# Editing a nanobody against a DUF1488 domain-containing protein

A phenylalanine stands out on a loop near the C-terminus of the target, a DUF1488 domain-containing protein from Hyphomicrobiales. Beside it lie helices that mix nonpolar and charged side chains. Every structure and outcome here reflects a prediction model's reading of the interface, and none comes from an experiment.

Target sequence: MKLEAIETNYTDVLDGVAFSMGCAGMRVVVIVTNEALVRMGLPMEDARRDPFLKEHLPLWQEIASAKFERGNYENRGSRVRILPRDLALVQFSRAS

Starting nanobody sequence: QVQLQESGGGLVQAGGSLRLSCAASGSTYRIPWFGWYRQAPGKEREQVAGILGLLTTNYADSVKGRFTISRDNDTVYLQMNSLKPEDTAVYYCAAMTPRSLVRRGKPDYWGQGTQVTVSS

Folding the sequences together gives this model.
């Protein structure tokens, strides 16, 4: 089962920001932890925060999907948490 | 539009060190990924280092242990130690948007390059 992008907004939560994805018609909550946000370079300026979150949504979705496909989720699959170490799941071309 | 400007290249003797810098401007958001590439005469351009976010790095095997990529906001650095003549190349800074990263595309933005020459 794969996560699918759905229409969503960010919500502030205790330890980060949350948004939603779908799986077979069910909602899955994705939490990007504060530590992961800081590791990715979350700006300190309030005016730059929303553009940062908006532009990085596809990246968080890719990481959440990778974790979900590995069974690395919480709450019986209804929640995925993105930690600093999960940033390594984004593969880069190491050869041109 | 994002613009990248490299600096810090030059001539150095083998075994020496250089520090390259790349300043990014024109972005309305924090750029998620930077990389350093190099191209020697007659060779294809190759990635030597990349950084995702502020701290997640990767390196080509040929430079591991000698080169260190780092960043401070939207300025990225390449510390090059124990330089060898085979490190002689034009070094390019590159950046990727989040969308290009997810699609595993090529870098969206490139600098004009800075020459590094390592003499025997």
């Amino acid at each position: 089962m794969k996560l699918e992008a759905i229409e969503t907004n960010y919500t502030d939560v205790l330890d980060g920001v949350a948004f939603s994805m779908g799986c077979a018609g069910m909602r899955v909550v994705v939490i990007v932890t504060n530590e992961a946000l800081v590791r990715m370079g979350l700006p300190m300026e309030d005016a730059r925060r929303d553009p940062f979150l908006k532009e990085h949504l596809p990246l968080w979705q890719e990481i959440a999907s990778a974790k979900f496909e590995r069974g690395n989720y919480e709450n019986r699959g209804s929640r995925v948490r993105i930690l600093p170490r999960d940033l390594a799941l984004v593969q880069f071309s190491r050869a041109s | 539009q994002v613009q990248l400007q490299e600096s810090g290249g030059g001539l150095v003797q083998a075994g020496g060190s250089l520090r390259l810098s790349c300043a990014a401007s024109g972005s309305t958001y924090r750029i998620p990924w930077f990389g350093w590439y190099r191209q020697a005469p007659g060779k294809e351009r190759e990635q030597v280092a990349g950084i995702l976010g502020l701290l997640t790095t990767n390196y080509a095997d040929s430079v591991k242990g000698r080169f260190t990529i780092s960043r401070d906001n939207d300025t990225v650095y390449l510390q090059m130690n124990s330089l060898k003549p085979e490190d002689t190349a034009v070094y390019y800074c590159a950046a990727m948007t989040p969308r290009s990263l997810v699609r595993r595309g090529k870098p969206d933005y490139w600098g004009q390059g800075t020459q590094v020459t390592v003499s025997s």

Each round edits the template, meaning the best design so far, and is judged against it. Numbering is sequential along each chain and follows no antibody scheme.

## Round 1: Y to R at position 29, P to R at position 32, R to S at position 104

In the binder's CDR1, Y29 rests against target E55 and P32 against target H56, while R104 in CDR3 grazes target E62 and Q91. Computed binding goes down sharply. The variant cannot be placed reliably, so no single edit can be blamed.

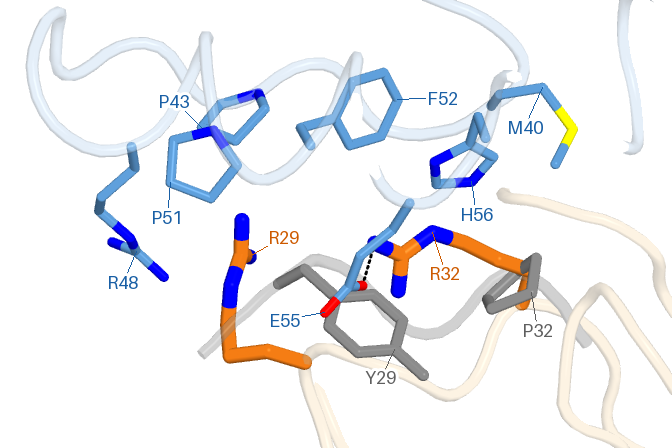
The edits to R at positions 29 and 32 near target F52, E55 and H56, with old side chains gray, new ones orange and target residues blue. Here and below, any dashes link polar atoms that lie close in one sampled model; the text goes by what most predictions agree on, which may be fewer bonds.

## Round 2: L to P at position 55

Binder L55, in CDR2, lies against target R39. Proline is predicted to impair binding severely, leaving no dependable model of the complex. Its ring restricts the backbone and may distort the loop.

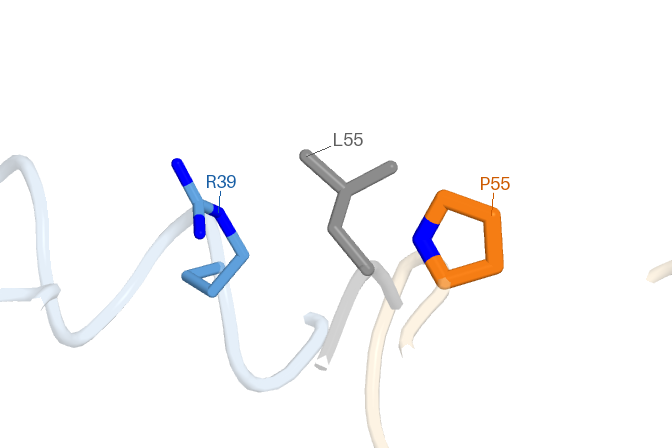
L to P at position 55, beside target R39.

## Round 3: L to S at position 54

Binder L54, also in CDR2, touches target G41 and forms a backbone-to-backbone hydrogen bond with target R39. The serine variant is predicted to bind far worse, and its placement is uncertain. Serine has the same backbone groups, which suggests that leucine's nonpolar side chain helps seat this segment.

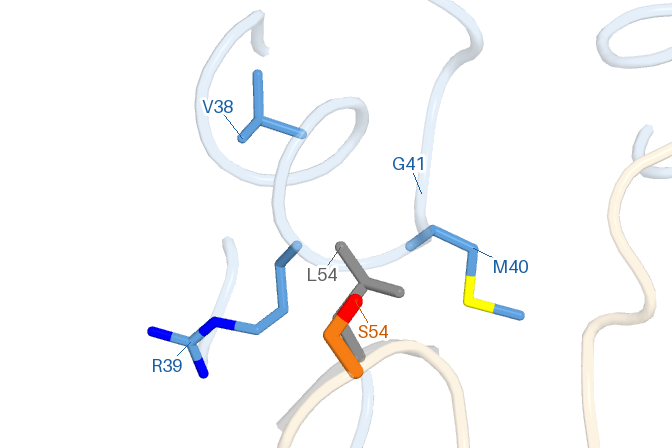
L to S at position 54, with target R39, M40 and G41.

## Round 4: V to N at position 102

In CDR3, binder V102 nestles against P58, L59 and E62 of a target helix. The edit is computed to be strongly unfavorable, and no clear binding mode emerges. A polar amide probably pays to shed water at this largely nonpolar spot.

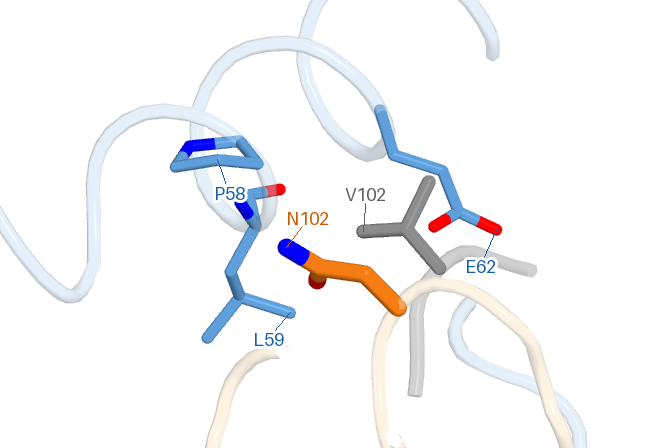
V to N at position 102, with target P58, L59 and E62.

## Round 5: W to L at position 33

Binder W33, in CDR1, meets the ring of target F92. With leucine, computed binding goes down steeply. The modelled complex is too uncertain to show why, but nonpolar character alone appears insufficient here.

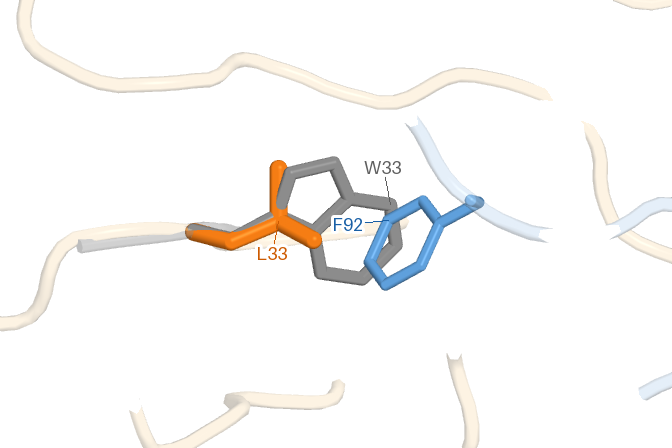
W to L at position 33, beside target F92.

## Round 6: W to R at position 33

Arginine now replaces the same binder tryptophan next to target F92. This is predicted to impair binding greatly, with no trustworthy arrangement of the chains. A long, charged side chain may be hard to accommodate here.

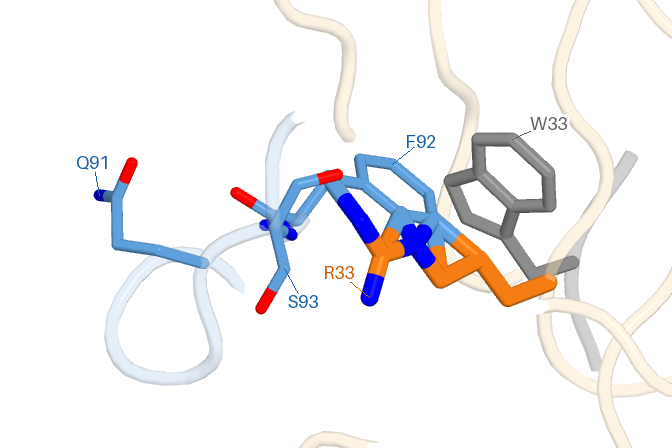
W to R at position 33, with target Q91, F92 and S93.

## Round 7: L to F at position 52, G to T at position 53, L to Y at position 54

In CDR2, binder L52 sits among target M40, L87, V90 and F92. Binder G53 skims target R39 and M40, and binder L54 engages target R39 and G41. The combination is computed to be highly unfavorable. Its contacts cannot be read with confidence, though three larger residues could crowd a close fit.

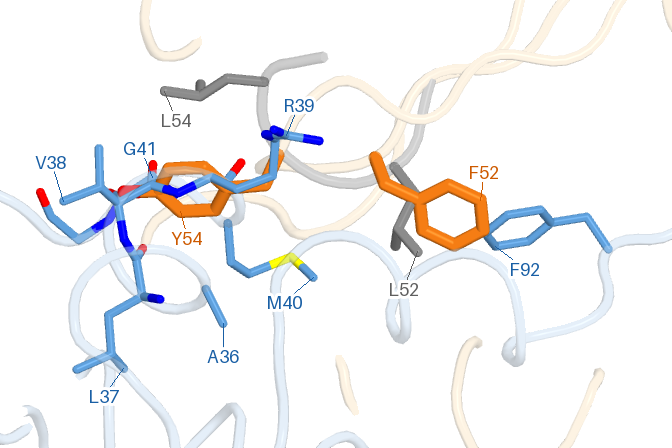
L to F at position 52 and L to Y at position 54, overlaid on the template's pose near target R39, M40, G41 and F92.

## Round 8: L to T at position 52, G to P at position 53, V to F at position 102

Binder L52 occupies the target's nonpolar patch around M40, with binder G53 at its edge, while binder V102 meets target P58, L59 and E62. This variant is predicted to bind much worse and has no reliable orientation. Lost packing, a strained loop or an oversized ring could each contribute.

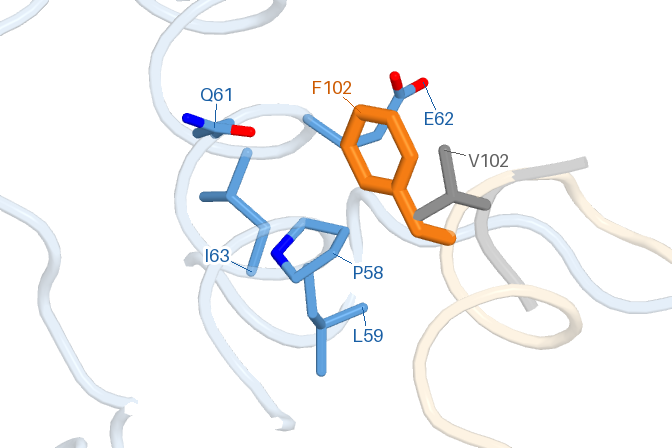
V to F at position 102, overlaid on the template's pose near target P58, L59 and E62.

## Round 9: G to P at position 53

Binder G53, only lightly in contact with target R39 and M40, now changes alone. Computed binding goes down by a wide margin, and the docking is unresolved. Glycine may permit a backbone turn that proline cannot adopt, so even a residue with little contact can matter.

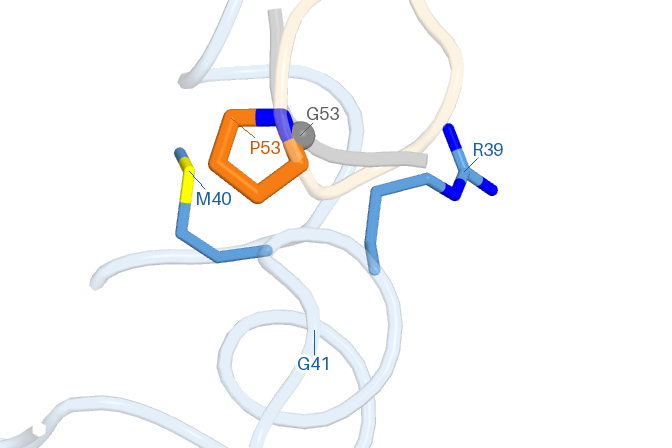
G to P at position 53, overlaid on the template's pose near target R39, M40 and G41.

## Round 10: P to L at position 98

Binder P98, in CDR3, leans on target E55 and H56. Leucine is computed to be very unfavorable, yielding no convincing complex. Here proline's compact, rigid ring may hold the loop in a shape that suits the helix.

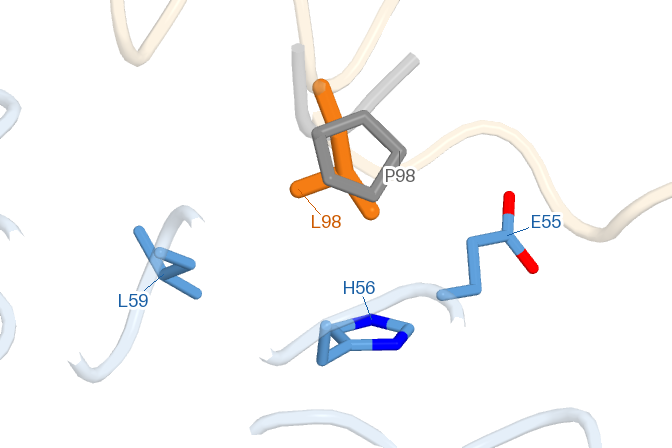
P to L at position 98, with target E55, H56 and L59.

## Round 11: P to A at position 32, L to D at position 55, T to R at position 97

The template is still the starting design, whose P32 touches target H56 and whose L55 touches target R39. Its T97, in CDR3, has no steady partner. Together the edits are predicted to improve binding, and all are carried forward.

Binder A32 keeps the H56 contact, and binder D55 stays against target R39 while adding a salt bridge to it. Binder R97 forms a salt bridge with target E55, and binder T56 gains contact with target L87. Charge pairing plausibly helps, but this round isolates no edit.

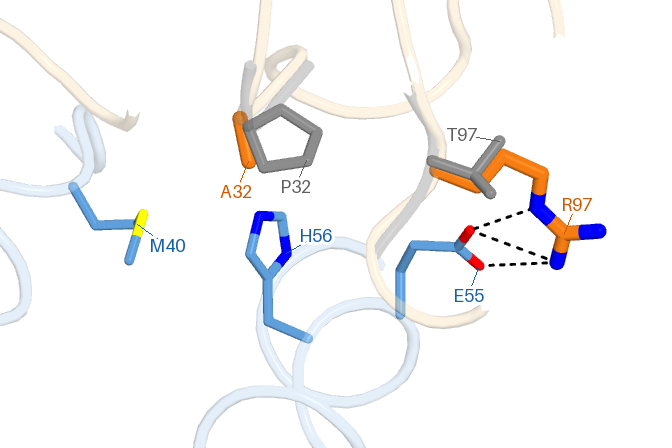
P to A at position 32 and T to R at position 97, with target M40, E55 and H56.

## Round 12: W to M at position 33, R to Y at position 97, G to M at position 105

Binder W33 adjoins target F92, binder R97 pairs with target E55, and G105 in CDR3 makes no lasting contact. The variant is predicted to bind worse, so the template stays.

Binder M33 reaches target V90 and F92, while binder Y97 lies against target E55 and H56 without a salt bridge. Binder M105 touches target V90 and hydrogen-bonds through its backbone to target S93. The whole nanobody shifts, and its R30, P98 and V102 lose target F52, E55 and P58, respectively. The new contacts may not repay that disturbance.

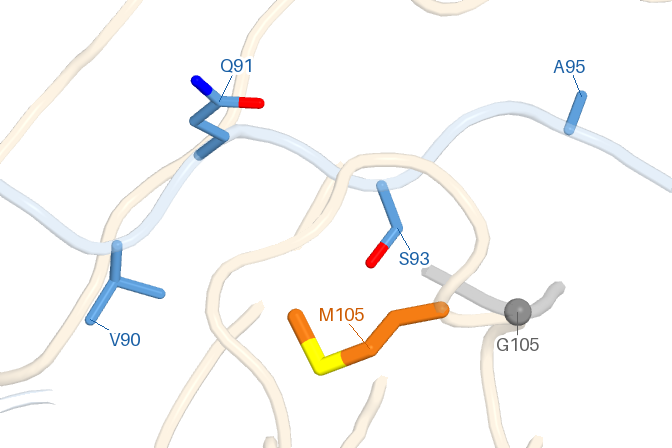
G to M at position 105, with target V90, Q91, S93 and A95.

## Round 13: T to I at position 56

Binder T56, in CDR2, contacts target L87 and F92. Computed binding goes up, and isoleucine enters the template. Binder I56 lies against target R39 and L87, although binder L101 loses target V90. Isoleucine keeps threonine's branched shape without the hydroxyl, which probably suits leucine and the nonpolar stem of arginine.

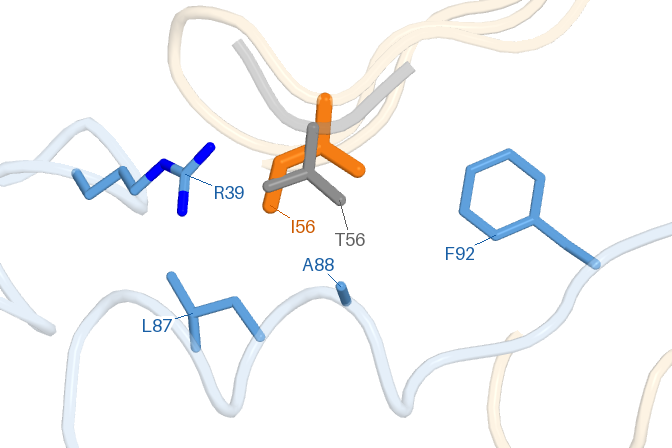
T to I at position 56, with target R39, L87 and F92.

## Round 14: L to P at position 54

Binder L54 touches target R39 and G41 and retains its backbone hydrogen bond to R39. Proline is predicted to impair binding markedly and is not kept.

Binder P54 still touches target R39, but the hydrogen bond and the G41 contact disappear. Binder R30 also loses target G41 and F52. Proline lacks an amide hydrogen and constrains the backbone, either of which could break the bond.

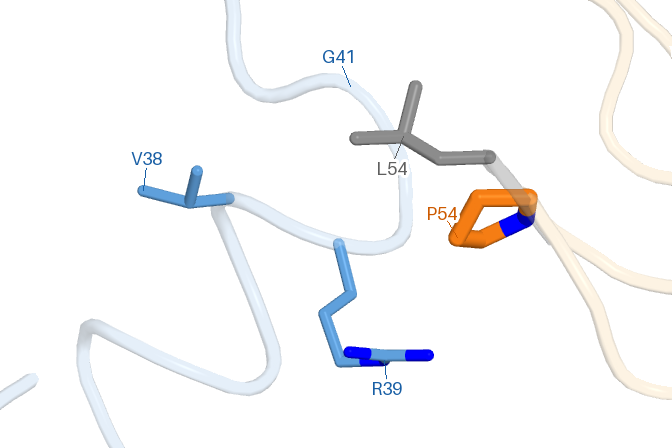
L to P at position 54, with target V38, R39 and G41.

## Round 15: W to T at position 33

In the current template, binder W33 has no consistent target contact. Threonine is computed to be favorable and is retained.

Binder T33 has no steady partner in this comparison either, but binder L101 regains target V90 while binder A32 loses target H56. The contacts do not clearly explain the gain. A small side chain may let neighbors settle in a way that leucine, arginine and methionine do not, though those were tried on earlier templates.

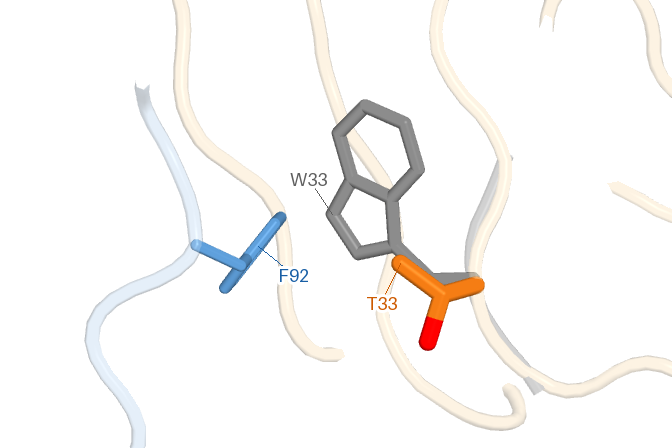
W to T at position 33, beside target F92.

## Round 16: R to T at position 97

Binder R97, salt-bridged to target E55, reverts to its starting threonine. The resulting design is predicted to bind better and becomes the template.

Binder T97 only brushes target E55, and CDR1 rearranges. Binder G26 and T28 take over from S27 in hydrogen-bonding to target R48, while binder Y29 leaves target E55 and H56 and meets R48. This rearrangement may outweigh the lost salt bridge, and it suggests that the gain in round 11 comes from the other edits.

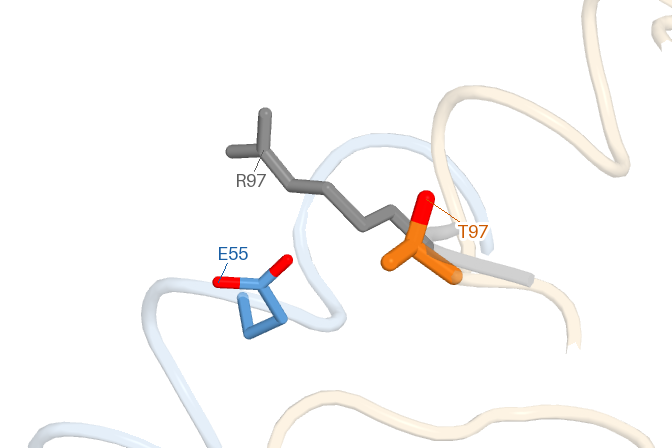
R to T at position 97, beside target E55.

## The final design

The design from round 16 is the best overall and is predicted to bind far better than the start. It carries P to A at position 32, W to T at position 33, L to D at position 55 and T to I at position 56.

Final sequence: QVQLQESGGGLVQAGGSLRLSCAASGSTYRIATFGWYRQAPGKEREQVAGILGLDITNYADSVKGRFTISRDNDTVYLQMNSLKPEDTAVYYCAAMTPRSLVRRGKPDYWGQGTQVTVSS

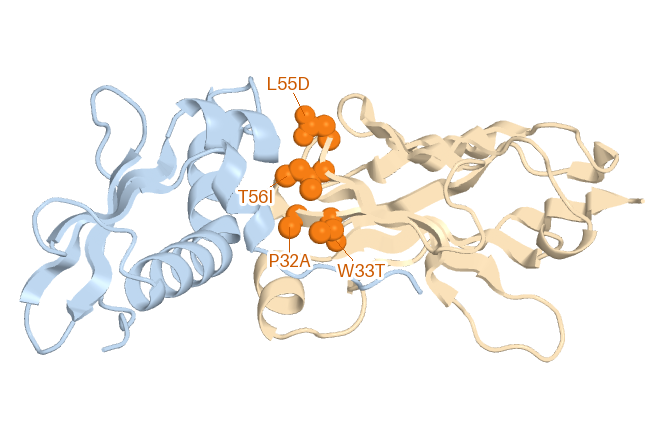
The final complex, with the target pale blue, the binder pale orange and side chains that differ from the start as orange spheres.

## What this target wants from a binder

The predictions favor aliphatic side chains over the target's M40, L87, V90 and F92 patch, supplied by binder L52, I56 and L101. Threonine is preferred at binder position 33 and touches target F92 in the final model. Around target R39, they favor a CDR2 with flexible G53, L54 with its backbone hydrogen bond, and probably acidic D55, which is never tested alone.

Along the target helix from E55 to E62, the compact binder residues P98 and V102 are favored. In the final model, binder R30 pairs with target E55 and CDR1 hydrogen-bonds to target R48, with threonine preferred over arginine at binder position 97. The predictions argue against proline at binder positions 53 to 55, serine at 54, leucine at 98, asparagine at 102, and leucine or arginine at 33. They also suggest judging any new contact by what it displaces elsewhere.